Mutating a minibinder against a bacterial short-chain dehydrogenase/reductase

The starting design is a 94-residue minibinder that lays one of its β-strands alongside a strand of the target, a bacterial short-chain dehydrogenase/reductase (SDR). Every structure and outcome here comes from prediction, and nothing about binding has been measured.

Target sequence: MELAQTGITVNAVAPGPVETEMFRRNTPAGSEAEARFLAMIPMRRFGKPDEIAAAVEFLLSEEAAFITGQTLFVDGGGSIGTISN

Starting design: PEIEFRRRDDGFISVAFPFTDPGVSTVHVVRFRPLRNTEARIRHVVRQVRRLLEPLRKRLASDSHVERHPEENPAIDRFLRRLERFLEEILRQQ

Co-folded model of the target and the binder:
Amino acid sequence: MELAQTGITVNAVAPGPVETEMFRRNTPAGSEAEARFLAMIPMRRFGKPDEIAAAVEFLLSEEAAFITGQTLFVDGGGSIGTISN
Amino acid sequence: PEIEFRRRDDGFISVAFPFTDPGVSTVHVVRFRPLRNTEARIRHVVRQVRRLLEPLRKRLASDSHVERHPEENPAIDRFLRRLERFLEEILRQQ
Repeated sequence: MELAQTGITVNAVAPGPVETEMFRRNTPAGSEAEARFLAMIPMRRFGKPDEIAAAVEFLLSEEAAFITGQTLFVDGGGSIGTISN
Repeated sequence: PEIEFRRRDDGFISVAFPFTDPGVSTVHVVRFRPLRNTEARIRHVVRQVRRLLEPLRKRLASDSHVERHPEENPAIDRFLRRLERFLEEILRQQ
């Protein structure tokens, strides 16, 4: 089929908690909610929007042309669902 | 939540699409070569993108024990309609 080799890739980026203005309105610095989020993140910090954008741009680049069907978690080592700690 | 299709320096088209429907908090990223499209080729591309999304959706759904056909997912259908409209617009500009 002439379109079978279109070079199509489809992936997903799954961010962990990202420090945005909206996130901080709901999760004030020093709050109990902040402590609970940080406890679930091995790197003990929230992501930055630019860090998520960088992962997106990589998956859209020519260098990622062999990557498809993958979900890239950009979450500082945090996982939800399979790690119940 | 604006979908923006971009031309890459290597000639590919790319899009990042937030999945904001229930059960999904992800950004889907799609990259493909723009071909001289007909309606049949547009439908083929859309169908292939759906087939690639199925494994992603199935893995994401396993934690919530949602077992649905990916092609019946309203969020996937909404994205694919927007992709189809984009490809049709490109065809008209050729």

The binder's third strand pairs with the target through backbone hydrogen bonds, from binder V27, V29 and R31 to target V13, N11 and T9, and binder R33 continues the pattern with target T6. On one side, the binder's sheet meets a target helix bearing V56, E57, L59 and L60, where binder R6 and R8 form salt bridges with E57. On the other, the binder's first helix lies across target I8, V10 and the stretch from G69 to T71. Each mutant is made from, and compared with, the best design so far, called the parent.

Mutant 1. Changing L to D at position 52, in the binder's first helix, is predicted to destabilize the complex severely. The parent's leucine packs against target I8 and V10, whereas the mutant has no reliable placement on the target. The likely reason is that aspartate must shed water to enter this nonpolar patch and finds nothing there to offset its charge.

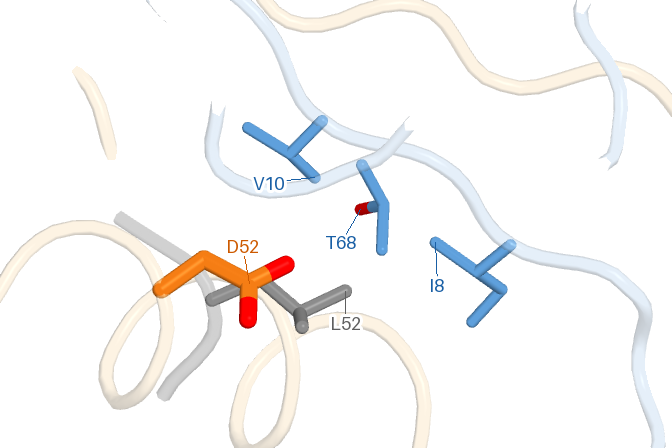
L to D at position 52, overlaid on the parent's pose near target I8, V10 and T68, with the old side chain gray, the new one orange and target residues blue. Only one of the repeated predictions is pictured each time, with dashes for its possible hydrogen bonds; some don't hold up in repeat predictions, and the text doesn't count them.

Mutant 2. With R to D at position 59, further along that helix, predicted binding is much weaker. The arginine donates a hydrogen bond to the backbone of target G69, and with aspartate the model settles on no clear binding mode. A short, negative side chain may be unwelcome near backbone oxygens, and aspartate is also a poor helix former.

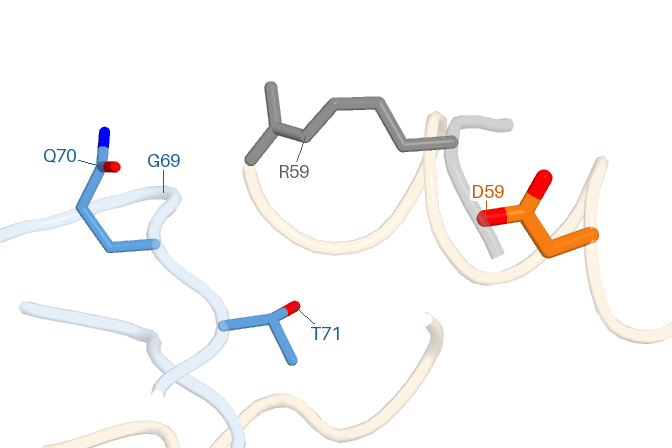
R to D at position 59, overlaid on the parent's pose near target G69, Q70 and T71.

Mutant 3. The mutation V to Y at position 30, in the pairing strand, makes predicted binding far weaker. Valine suits a β-strand and sits against target V10. The tyrosine mutant cannot be docked with any certainty, which suggests that the ring is too bulky for a spot where the two backbones must lie close.

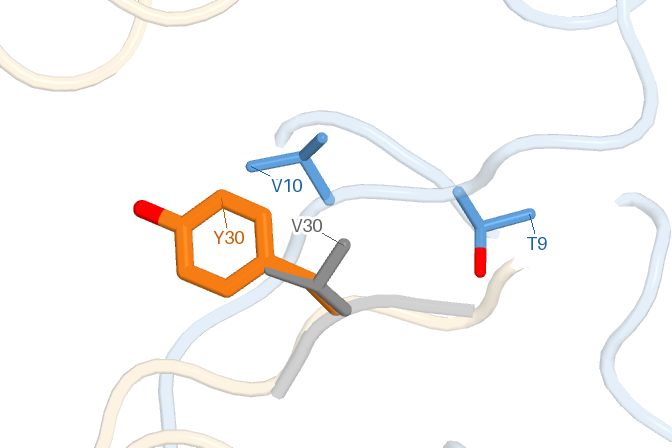
V to Y at position 30, with target T9 and V10.

Mutant 4. Next door, V to Y at position 29 is predicted to destabilize the complex. The valine bonds to target N11 through its backbone, while its side chain, on the opposite face of the strand from binder V30, touches target N11, V56, L59 and L60. No dependable pose emerges for the mutant. Space between the strand and the target helix is probably too limited for tyrosine.

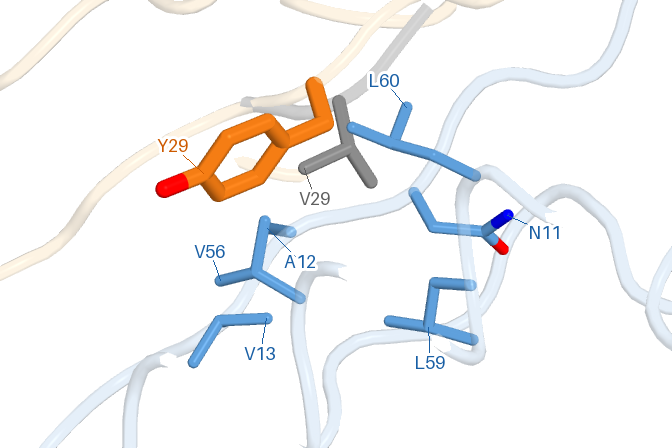
V to Y at position 29, with target N11, V56, L59 and L60 among its neighbors.

Mutant 5. H to F at position 28, also in the pairing strand, is predicted to stabilize the complex. Both rings rest on target A12, but phenylalanine lacks histidine's polar nitrogens and plausibly makes a better partner for a methyl group. The binder also shifts. Its R41 and H44 reach target I8 and its V45 reaches target V10, while binder T26, V29 and L52 lose touch with target A14, N11 and I8, respectively. The benefit could come from the ring, the repositioning or both. This mutant becomes the parent.

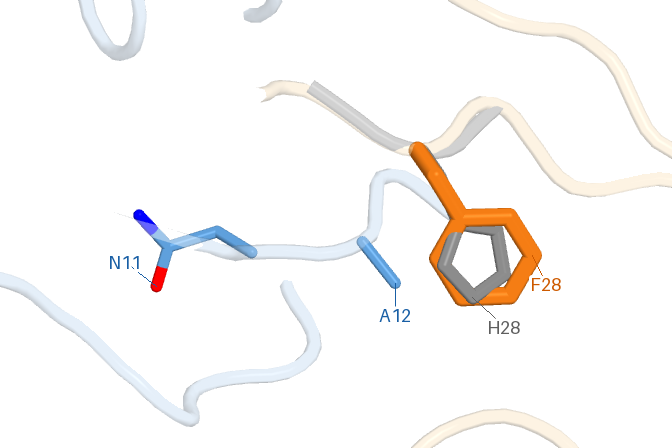
H to F at position 28, with target N11 and A12.

Mutant 6. Predicted binding is weaker with H to R at position 44, in the binder's first helix. Histidine lies against target Q5 and I8, whereas arginine only grazes target E2, L3 and T6. A compact ring seems to cover this surface better than a long, flexible chain, and the nearby glutamate provides no salt bridge in return. Histidine stays.

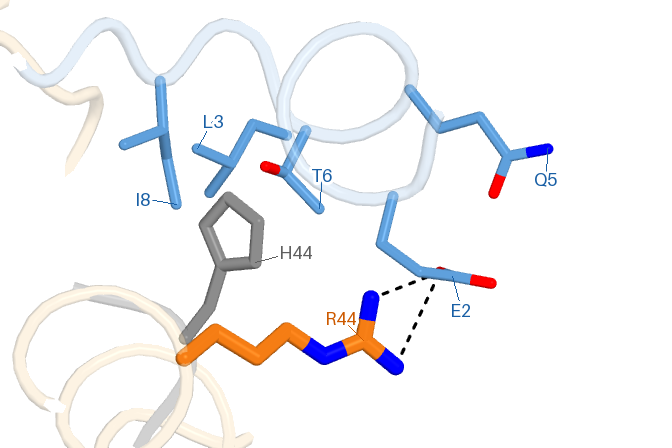
H to R at position 44, with target E2, L3, Q5, T6 and I8.

Mutant 7. V to I at position 27, early in the pairing strand, leaves predicted binding essentially unchanged. The backbone hydrogen bond to target V13 persists, and the longer side chain reaches target V56, while binder L56 loses contact with target F73. Both residues are nonpolar and branched at the β-carbon, so they probably serve the strand equally well. The parent keeps its valine.

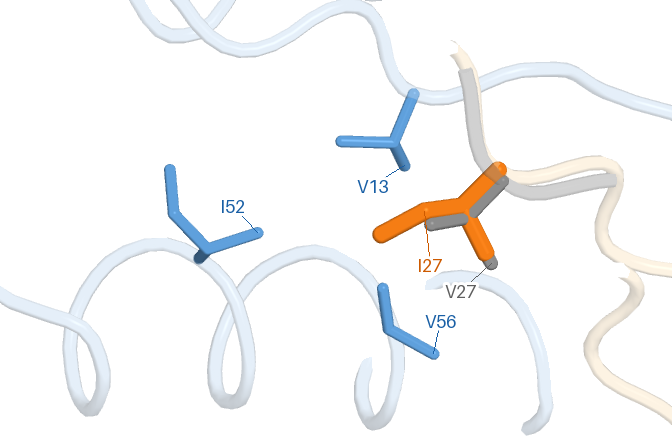
V to I at position 27, with target V13, I52 and V56.

Mutant 8. In the binder's first strand, R to F at position 8 is predicted to destabilize the complex. Arginine forms a salt bridge with target E57 and leans on target L60. Phenylalanine does neither and touches target S61 instead. A rigid, nonpolar ring may be a poor match for this polar end of the target helix, and it is not kept.

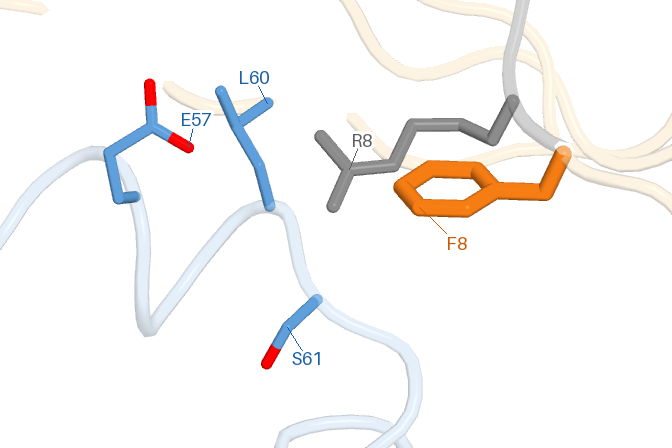
R to F at position 8, with target E57, L60 and S61.

Mutant 9. At the same site, R to A at position 8 makes no real difference to predicted binding. Alanine gives up the contacts with target E57 and L60 and makes no lasting ones of its own. The salt bridge therefore looks dispensable, as exposed ones often are, and the previous mutant's penalty more likely comes from adding the ring than from removing the charge. The parent is unchanged.

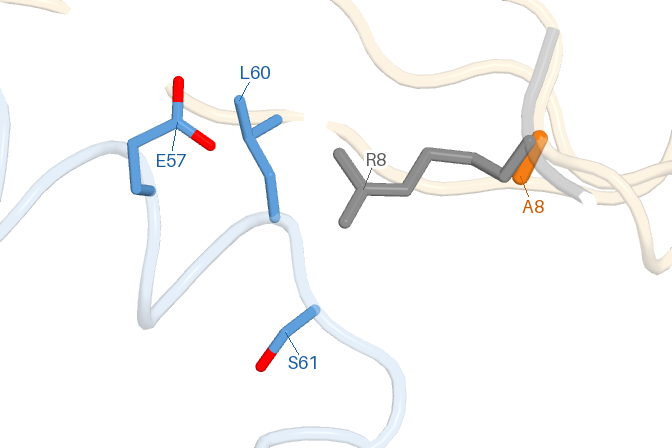
R to A at position 8, with target E57, L60 and S61.

Mutant 10. Back in the pairing strand, R to Y at position 31 is predicted to destabilize the complex greatly. Besides its backbone bond to target T9, the arginine hydrogen-bonds to the backbone of target L60 and lies along L60, S61 and E62. With tyrosine, the binder's position becomes uncertain. Backbone oxygens at the end of a helix and a neighboring glutamate should suit a flexible, positive donor, a role tyrosine probably cannot fill.

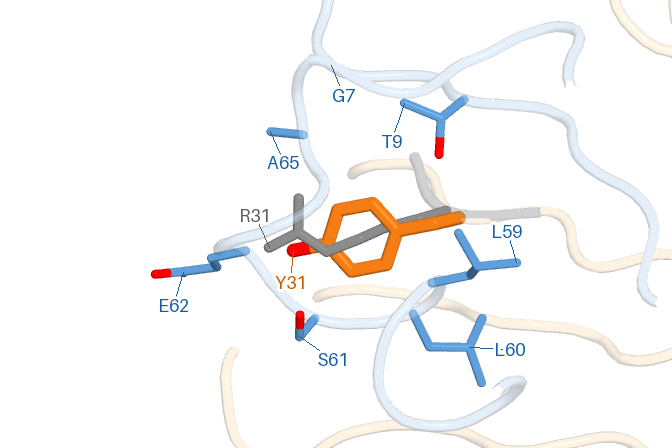
R to Y at position 31, with nearby target residues including T9, L60, S61 and E62.

Mutant 11. V to D at position 27 gives weaker predicted binding. The backbone bond to target V13 survives, and binder V29 and H44 even pick up contacts with target N11 and L3, so lost contacts do not explain the result. Since isoleucine is tolerated here, the likely costs are a charge in nonpolar surroundings and aspartate's low preference for strands. The mutation is dropped.

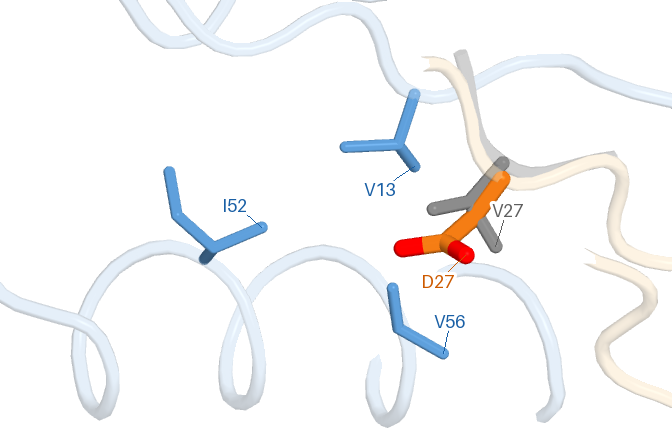
V to D at position 27, with target V13, I52 and V56.

Mutant 12. Enlarging the ring with F to W at position 28 is predicted to destabilize the complex. Phenylalanine sits firmly on target A12, but tryptophan merely brushes N11 and A12. The binder's helix contacts rearrange too: R41 and H44 leave target I8, and V45 moves from target V10 to I8. Binder T26 and L60 regain target A14 and T71, evidently without making up the loss. With histidine also less favorable, the site appears to prefer a nonpolar ring of moderate size, and phenylalanine remains.

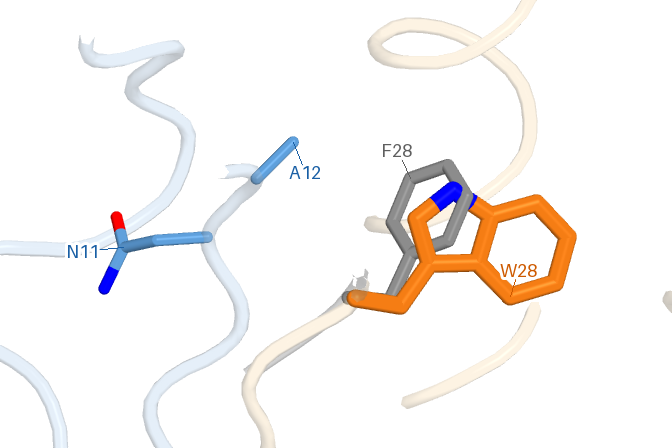
F to W at position 28, with target N11 and A12.

Mutant 13. Predicted binding is far weaker after F to P at position 32, at the end of the pairing strand. The phenylalanine covers target I8, and the proline mutant finds no convincing pose. Proline removes the ring, lacks an amide hydrogen and restricts the backbone, so it may disturb both this packing and the flanking bonds made by binder R31 and R33.

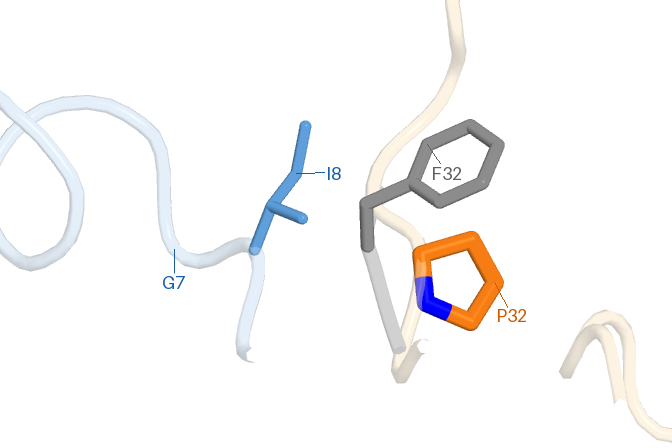
F to P at position 32, with target G7 and I8.

Mutant 14. A to H at position 40, in the binder's first helix, is predicted to be about neutral. Alanine only skims target A4, and histidine makes no consistent contact. Elsewhere, binder S14 gains a hydrogen bond to the backbone of target L60, and binder V45 loses target V10. Position 40 seems too peripheral to matter much, and the parent stands.

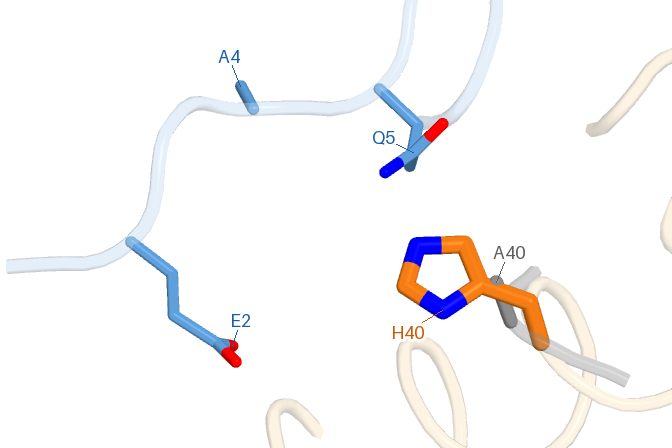
A to H at position 40, with target E2, A4 and Q5.

Mutant 15. V to Q at position 29 is predicted to destabilize the complex sharply. In the parent, valine nestles against target V56, L59 and L60 while its backbone pairs with target N11. The glutamine mutant yields no trustworthy arrangement. Like tyrosine, glutamine is longer than valine and has a polar tip, so it probably crowds the pocket while burying a group that needs hydrogen-bond partners.

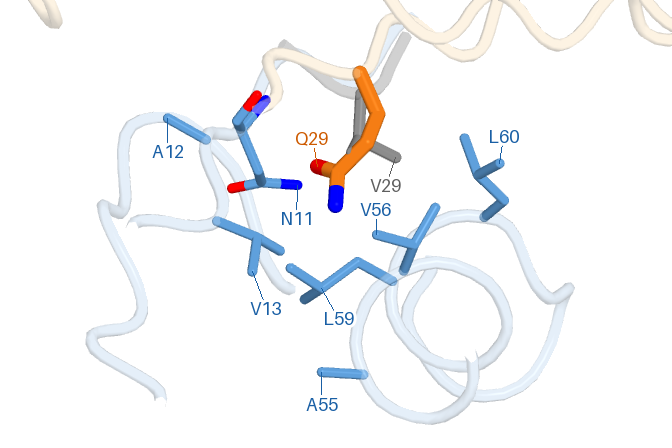
V to Q at position 29, with surrounding target residues including N11, V56, L59 and L60.

Mutant 16. In the binder's second strand, S to I at position 14 weakens predicted binding. Serine fits against target L60, but isoleucine, though more hydrophobic, holds no stable contact with the target. Binder I13 touches L60 instead, binder F12 leaves target G7, and binder H44 gains target L3. The larger side chain may force this part of the sheet to reseat, so serine is retained.

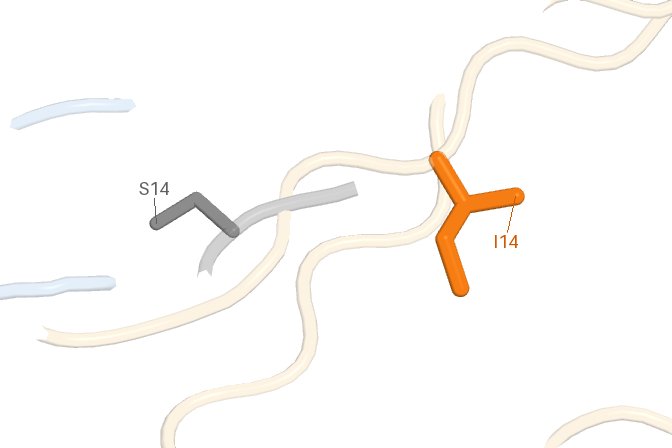
S to I at position 14, with the parent overlaid on the mutant's pose and no target residue near enough to show.

Mutant 17. Predicted binding stays about the same with R to Q at position 59. In the current parent, this helix arginine only lightly touches target F73 and S79. Glutamine makes no persistent contact, and binder L56 slips off target F73. This hints that mutant 2 suffers from aspartate itself more than from losing arginine, although the two mutants have different parents. Arginine stays in place.

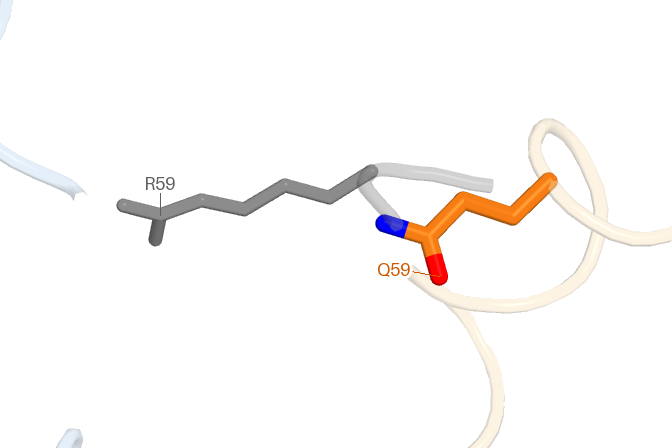
R to Q at position 59, with the parent overlaid on the mutant's pose and no target residue within drawing range.

Mutant 18. With R to L at position 41, in the binder's first helix, predicted binding is stronger. Arginine touches target A4 and I8 and hydrogen-bonds to the backbone of target T6, while leucine simply packs against T6. Binder L35 and H44 gain contacts with target T6 and L3, and binder V45 and L56 lose theirs with target V10 and F73. Leucine may help a small nonpolar cluster close around the target's first helix without the cost of partly burying a charge. This mutant is the new parent.

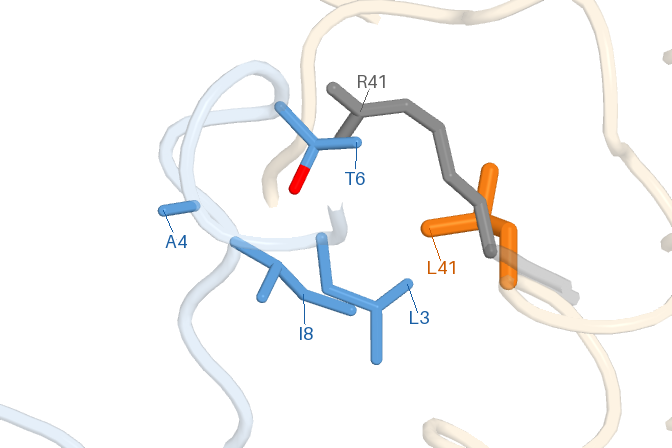
R to L at position 41, with target L3, A4, T6 and I8.

Mutant 19. V to A at position 29 is predicted to stabilize the complex. Alanine keeps the backbone bond to target N11 and the contact with target L60, but no longer reaches target V56 or L59. Across the interface, binder L56 gains target T71 and F73, and binder R59 also settles on F73. Together with the tyrosine and glutamine mutants, this suggests a tight site where a smaller side chain lets the whole binder seat better. The mutation is kept.

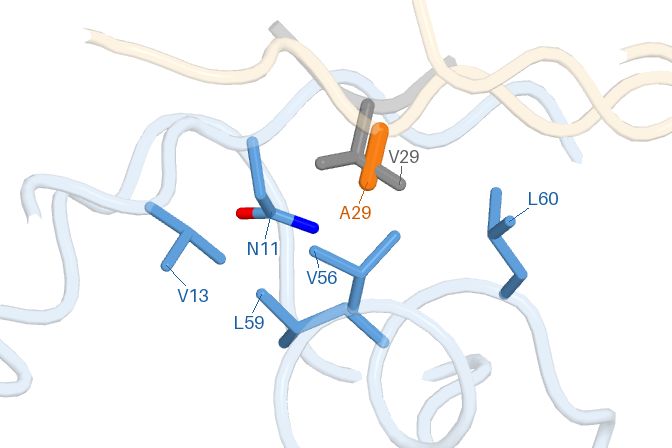
V to A at position 29, with target N11, V13, V56, L59 and L60.

The best design overall is mutant 19, which carries H to F at position 28, V to A at position 29 and R to L at position 41. Its interface is modelled with confidence, and its predicted binding is much stronger than that of the starting design.

Final design: PEIEFRRRDDGFISVAFPFTDPGVSTVFAVRFRPLRNTEALIRHVVRQVRRLLEPLRKRLASDSHVERHPEENPAIDRFLRRLERFLEEILRQQ

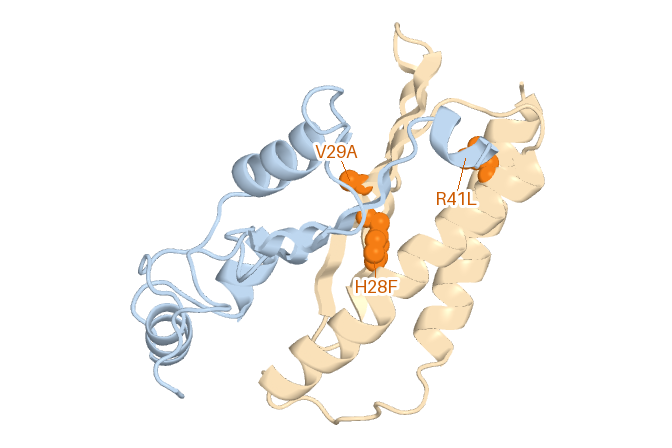
The final complex, with the target pale blue, the binder pale orange and the side chains that differ from the start as orange spheres.

Against this target, the predictions favor a binder that pairs its backbone with the stretch from target T6 to V13, using binder positions 27 to 33, and fits each side chain to the available room. Along that strand they favor valine or isoleucine at 27, phenylalanine over target A12 at 28, alanine facing target L60 at 29, valine against target V10 at 30, arginine at the end of the target helix at 31, and phenylalanine on target I8 at 32. In the binder's helix, they favor leucine at 41 and histidine at 44 near target L3, T6 and I8, and leucine at 52 on target V10. Small serine is preferred to isoleucine at binder position 14.

The binder's periphery is more forgiving, with alanine at 8, histidine at 40 and glutamine at 59 each predicted to change little. The predictions disfavor aspartate at 27, 52 or 59, proline at 32, arginine at 44, glutamine at 29, and bulky rings where they seem not to fit: phenylalanine at 8, tryptophan at 28 and tyrosine at 29, 30 or 31.